A binder for this site on the Lgt1 glycosyltransferase domain-containing protein from Legionella has to cover a largely helical surface where leucines and aromatic rings lie among acidic and amide side chains. The problem is to bury the greasy parts without stranding their polar neighbours. Every structure here is computed, and every effect comes from comparing predicted interfaces, so nothing is measured.

Target: MTYNFNPHRHVKIWLSKDKDSFLNLENRVRLVKMRDDNPEDEITFIYDSSLLSARAQLELQTFCKQYGIIAKDVRTEIIPFCATDNQQTLIALYEDEIGNLDTGGNLAAASDILRWLKPVYDSGIYSDFDI

Starting nanobody: QVQLVESGGGLVQAGGSLRLSCTASGRTSDILFVAWFRQAPGKERDRVSAILWSGRSTWYHDSVKGRFTISRDNAKNTVYLQMNSLKPEDTAVYYCAALVVTPESLPDENAYWGQGTQVTVSS

Here is the predicted structure of the unmutated complex.
């Protein structure tokens, strides 16, 4: 299958170590700048609600609504739509990675796994926050 | 194109050990992960363990965690499954599979499978 490239659809992924903050201030500024620089583009922010308090989830939704960013929860909008053996293997790697965060936070590795899930790469072109 | 060759299967008594090997050839730089699956007669195929090709992230099914270890030898393009404390319920054909990505090709359609190797654990 050939990837359908669209330079006007963007995906950002952030998995927070702090349950009370969905995205650090530096990267919130980067997202706002991306929105300001690309007023007509689609920007999707991928997060995992299991890592966030209810308050942080509300702040995330408020922020994304304010800046016209699509928020997609790994738990409700990504994992349930991954059916193939390969997608299930990626999910298994992801779940084990986030289940062992006490070993020094391989959240970057977990984010690298998520980008290869079909509902994630179907949402747009992935790029890191720190270029 | 990636080719996978498994080896190391055989007959072993319960409590014993085996090491399975999965050697990749071809465009191995395009591999995203390698996983081991197993299938016993009359049962569905089970995911056993997986490793990202970089060797950073690993995963184990709960039924094998603590007994099996997946690893990669970068110099040999080989993934190993070290199986210790084997039980009769580990009896199955074991398959390795590689998921491949390229700049223009996404992972779901580029899986490559080995031929399988029989593991038999007797009481």
């Amino acid at each position: 299958m050939t990837y359908n490239f669209n330079p006007h659809r963007h995906v950002k992924i952030w998995l927070s170590k702090d349950k009370d903050s969905f995205l650090n201030l530096e990267n919130r500024v980067r997202l706002v700048k991306m929105r300001d620089d690309n007023p007509e583009d689609e920007i999707t922010f991928i997060y995992d609600s299991s890592l966030l308090s209810a308050r942080a989830q509300l702040e995330l939704q408020t922020f994304c609504k304010q800046y016209g960013i699509i928020a997609k929860d790994v738990r409700t909008e990504i994992i349930p739509f991954c059916a193939t053996d390969n997608q299930q293997t990626l999910i298994a790697l992801y779940e084990d990675e986030i289940g062992n965060l006490d070993t020094g936070g391989n959240l970057a590795a977990a984010s690298d796994i998520l980008r290869w899930l079909k509902p994630v790469y179907d949402s747009g072109i992935y790029s890191d926050f720190d270029i | 194109q990636v080719q996978l060759v498994e080896s190391g299967g055989g007959l072993v008594q319960a409590g014993g050990s085996l090491r399975l090997s999965c050697t990749a050839s071809g465009r191995t730089s395009d591999i995203l992960f390698v996983a081991w699956f197993r299938q016993a007669p009359g049962k569905e195929r089970d995911r056993v363990s997986a490793i990202l090709w970089s060797g950073r992230s690993t995963w184990y099914h709960d039924s094998v965690k603590g007994r099996f270890t997946i690893s990669r030898d970068n110099a040999k393009n080989t993934v190993y499954l070290q199986m210790n404390s084997l039980k009769p319920e580990d009896t199955a054909v074991y398959y390795c599979a590689a998921l491949v990505v390229t700049p223009e090709s996404l992972p779901d359609e580029n899986a490559y499978w080995g031929q399988g190797t029989q593991v038999t654990v007797s009481s």

Numbering runs sequentially along each chain, without an antibody scheme. All swaps are in the binder, and each variant is built on and compared with the reference, the best design so far.

From what the model says, A50L+S57R likely diminishes binding sharply. Both positions are in CDR2, where A50 rests against the target's L93 and S57 hydrogen-bonds to its E97. The variant has no reliable pose, so crowding by the larger side chains is only a guess.

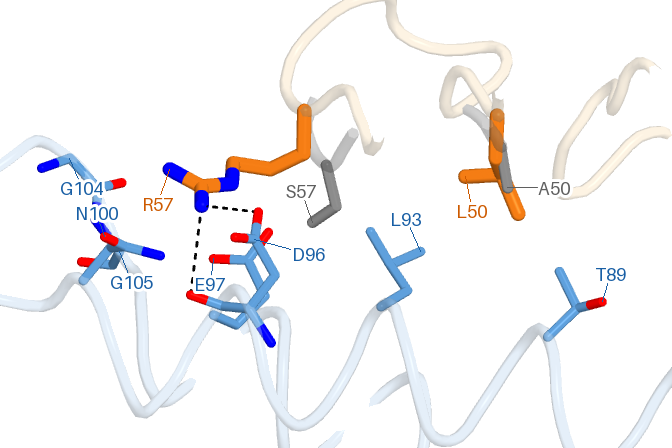
S57R and A50L near target T89, L93 and E97, with old side chains gray, new ones orange and target residues blue. Each close-up shows one of several predicted models, with close polar atoms joined by dashes; only those that persist from model to model count as bonds in the text.

For A50T+V101R, the prediction is much weaker binding. Again the complex cannot be placed with confidence. Threonine adds a polar branch beside the target's L93, and arginine puts a charge where CDR3's V101 meets its W116; either could be responsible.

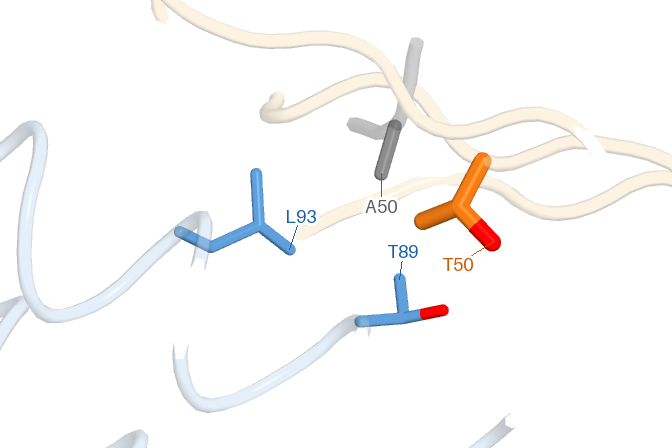
A50T with target T89 and L93.

When you put L32R+F33S into CDR1, predicted affinity holds. R32 keeps the target's W116 but lets go of L90, while serine gives up nearly all the phenylalanine's packing on target N86, T89, L90 and L93. Binder F37 picks up target D85, but that hardly explains such tolerance.

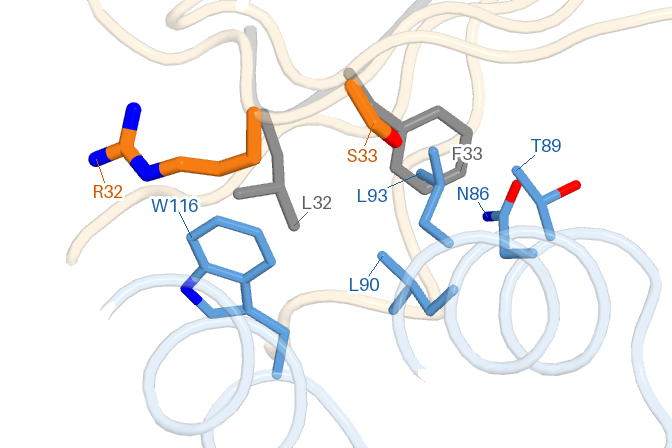
F33S and L32R with target N86, T89, L90, L93 and W116.

Under A50Y+S57N, modelled binding is far worse. With no trustworthy pose, new contacts cannot be read. A tyrosine may simply not fit where alanine meets the target's L93, though the serine bonded to its E97 is replaced too.

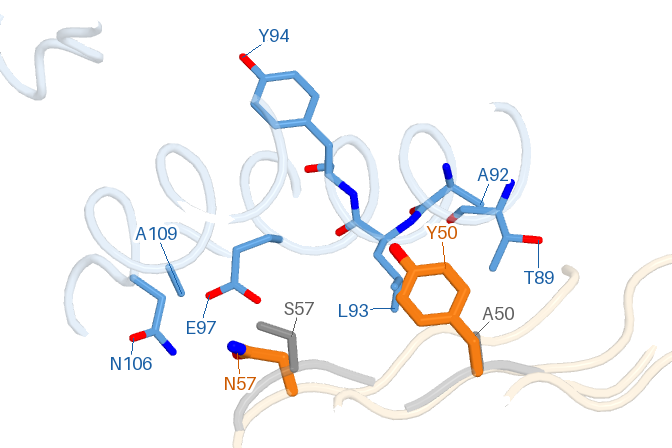
S57N and A50Y laid onto the earlier design's pose, with target T89, L93 and E97.

The model suggests that L99F+L106W, both in CDR3, has little effect on binding. F99 lies on the target's N86 as leucine does, and W106 adds W116 to its contacts with target M1, Y3 and Y121. Binder P107 gains a backbone hydrogen bond to target N86 but loses Y121, so the changes may cancel.

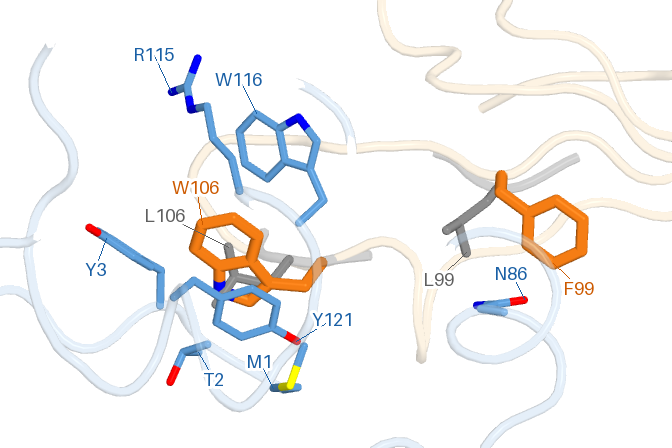
L106W and L99F with target M1, Y3, N86, W116 and Y121.

For L32E+A50L, the computed call is greatly weakened binding. No dependable pose emerges. A carboxylate is a poor substitute for leucine against the target's L90 and W116, but position 50 is also enlarged again.

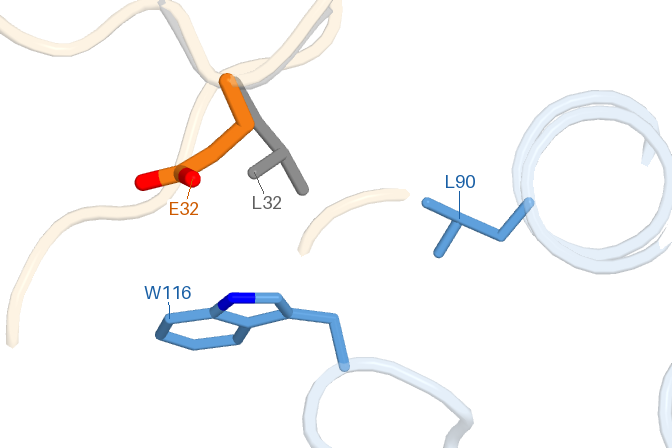
L32E laid onto the earlier design's pose, with target L90 and W116.

With L32H+S57I, expected affinity falls steeply. H32 retains the target's W116 and loses L90, a loss already tolerated with R32. I57 touches target E97, A109 and I113 but cannot hydrogen-bond through its side chain. Bulky hydrocarbon against the glutamate may be costly, though the contacts do not settle it.

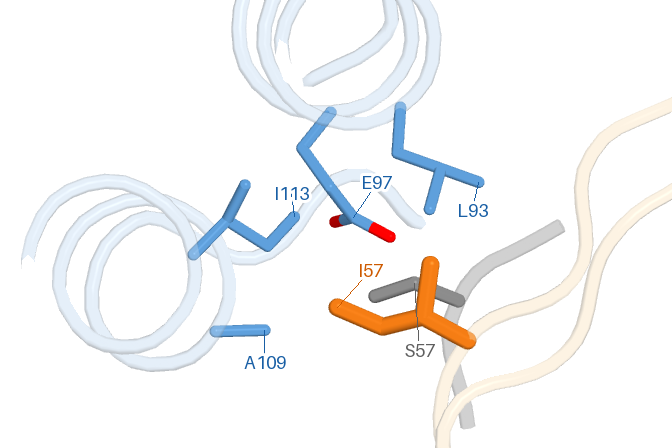
S57I with target L93, E97, A109 and I113.

Under W59T+V101F, predicted binding is essentially unaffected. In CDR2, threonine still reaches the target's A92 and L93, and F101 meets its W116 as valine does. Binder S57 gains target L93 and the T58 backbone bonds to target D96, while framework R47 loses target Q88.

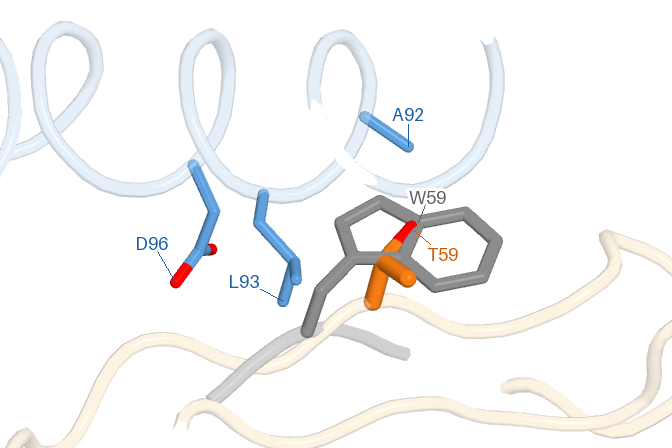
W59T with target A92, L93 and D96.

By the model's account, T58A+E109T likely leaves binding where it is. Position 58 only grazes the target's L93 and D96 either way, and CDR3's 109 loses a faint touch on its M1. Binder D108 also drops its hydrogen bond to target Q87, at no evident cost.

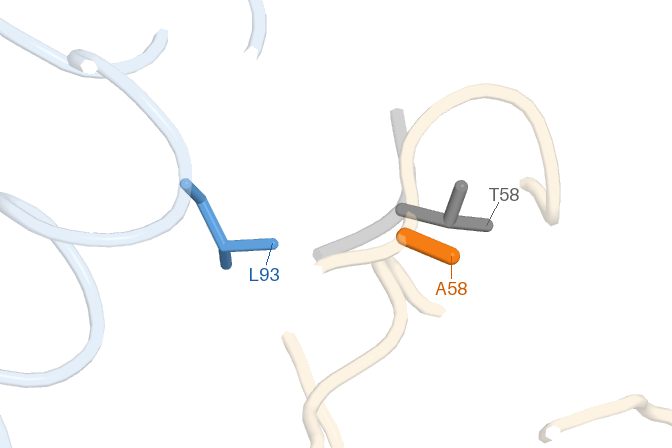
T58A with target L93.

For F33Y+S57A, the prediction is improved binding. Tyrosine keeps the ring on the target's T89, L90 and L93 and adds hydrogen bonds to the side chain and backbone of N86. A57 trades serine's hydrogen bond for simple contact with target E97. The new hydroxyl is an attractive explanation, although neither swap is tested alone. This variant becomes the reference.

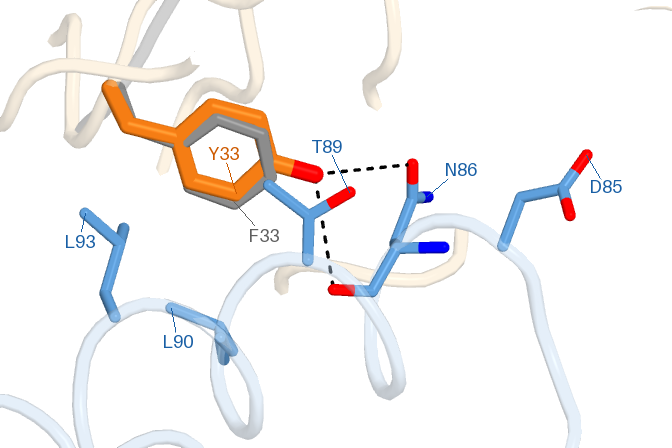
F33Y with target D85, N86, T89, L90 and L93.

Put Y33R+A57S into this reference and modelled affinity drops a long way. Serine regains the target's E97 and bonds to the L93 backbone. R33 bonds to target T89 but abandons N86, and binder R47 loses hydrogen bonds to target D85 and T89. Since the starting design also has S57, suspicion falls on the charge placed beside the target's leucines.

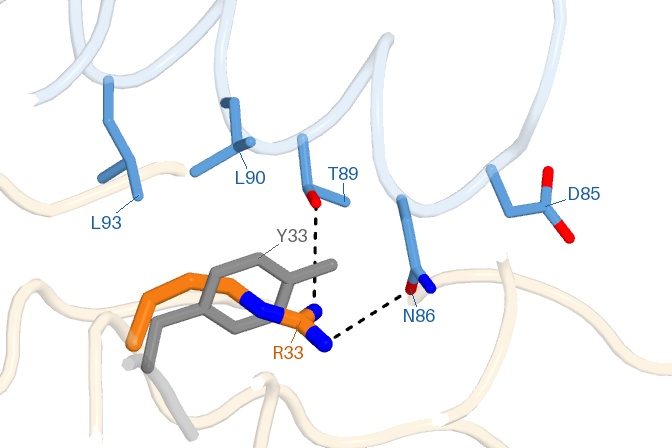
Y33R with target D85, N86, T89, L90 and L93.

Under T58E+L99Y, computed binding is worse. E58 makes a backbone hydrogen bond to the target's D96 but brings like charges together. Y99 keeps target N86 and loses L90, while binder P107 comes off target W116 and Y121. Repulsion and lost packing could both contribute.

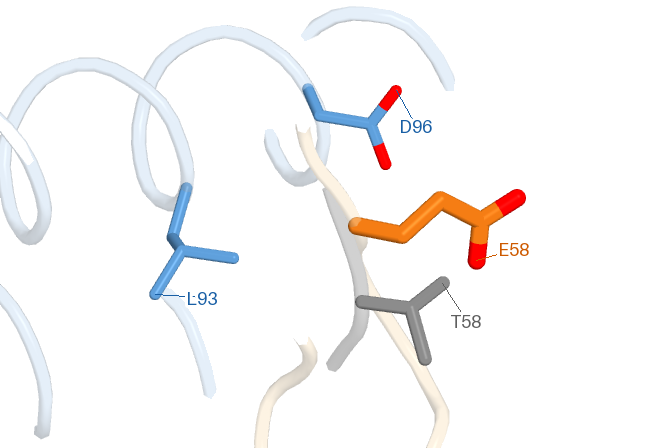
T58E with target L93 and D96.

The model indicates that R56S+D108E likely makes no real difference to binding. Serine forfeits CDR2's salt bridge to the target's D112. The longer E108 exchanges hydrogen bonds to target T84 and Q87 for bonds to N86 and Y121, plus contact with K118, which may compensate.

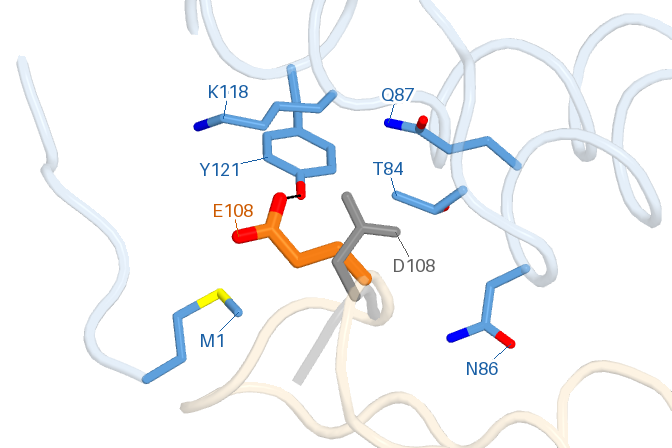
D108E with target T84, N86, Q87, K118 and Y121.

For A50L+T58N, the predicted result is far weaker binding. N58 stays peripheral, while L50 touches the target's T89 as well as L93. Binder Y33 loses that L93, and framework R45 and R47 both lose salt bridges to target D85. The leucine seems to wedge the surfaces apart, which fits the other enlargements at 50, though none comes alone.

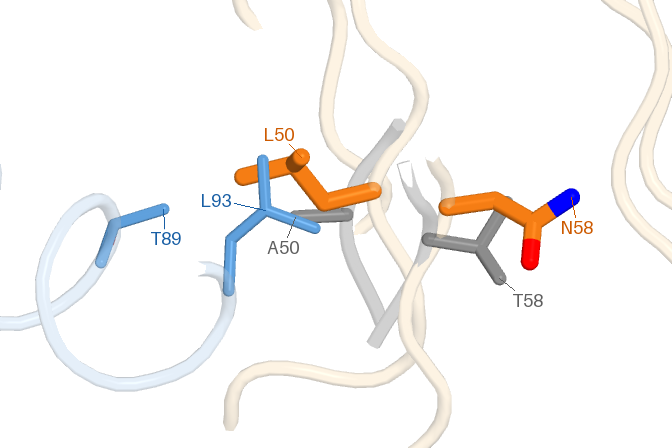
A50L and T58N with target T89 and L93.

When Y33H+P103M goes in, predicted affinity falls. Histidine preserves packing on the target's T89, L90 and L93 but loses both hydrogen bonds to N86, probably for lack of reach. CDR3's 103 gives up only a glancing contact with target M1, so the histidine is the likelier cause.

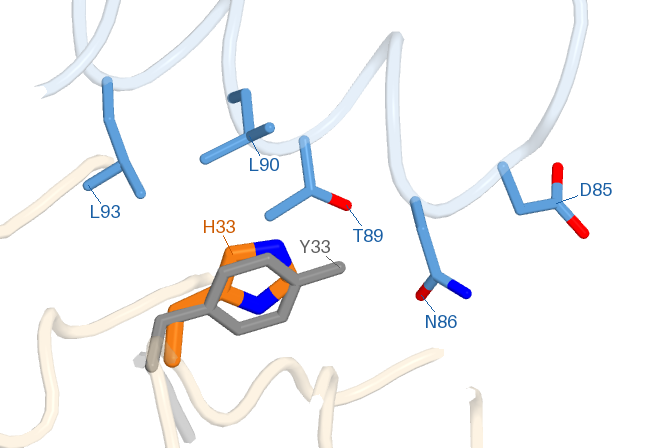
Y33H with target D85, N86, T89, L90 and L93.

Under A35T+W59M, expected binding is about the same. Position 35 in CDR1 merely brushes the target's T89 before and after. Methionine loses target D96 but covers A92 and L93, again suggesting that 59 needs no large ring.

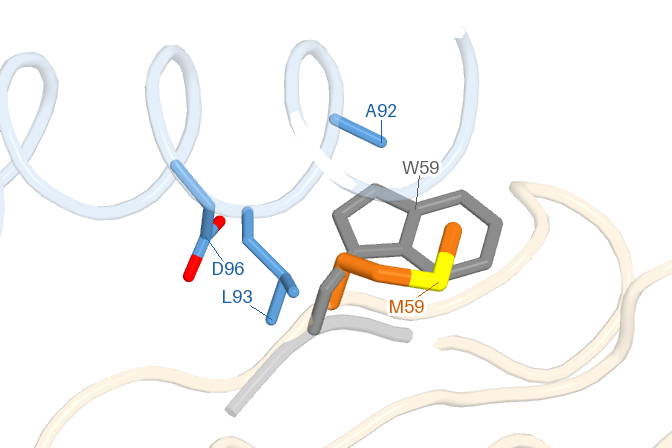
W59M with target A92, L93 and D96.

From what the model says, L32I+L106I likely enhances binding greatly. I32 keeps the target's W116 and releases L90, while I106 stays on its Y3 and Y121. Binder E109 gains a backbone hydrogen bond to target N86, and R45 loses its salt bridge to target D85. Branching nearer the backbone may seat the loops better, but the contacts do not explain so large a gain or divide it between the swaps. This variant becomes the reference.

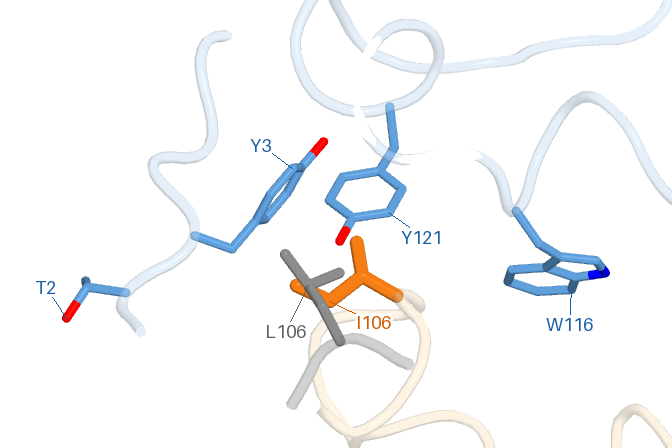
L106I with target T2, Y3, W116 and Y121.

The best design overall thus carries L32I+F33Y+S57A+L106I. It has a confidently modelled interface and is predicted to bind far better than the start.

Final nanobody: QVQLVESGGGLVQAGGSLRLSCTASGRTSDIIYVAWFRQAPGKERDRVSAILWSGRATWYHDSVKGRFTISRDNAKNTVYLQMNSLKPEDTAVYYCAALVVTPESIPDENAYWGQGTQVTVSS

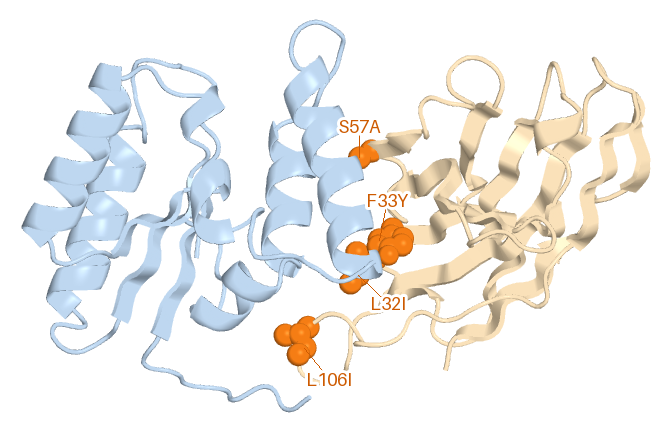
The final complex, target pale blue and binder pale orange, with side chains that differ from the start as orange spheres.

The predictions favor a close fit along the target's helix around T89, L90 and L93. On the binder, that means tyrosine at 33, packing there while hydrogen-bonding to target N86, and alanine at 50 and 57. Framework R47 holds target D85 and T89, and L52 covers target I113, though neither is varied. The target's aromatic patch of Y3, W116 and Y121 is best served by nonpolar side chains, with isoleucine at binder 32 and 106 alongside V101 and P107. Binder 59 accepts smaller residues, and the salt bridges from 45 and 56 appear dispensable. With the caveat that every swap comes paired, the predictions argue against anything larger than alanine at 50, bulk at 57, arginine or histidine at 33, and an acid at 58 beside the target's D96.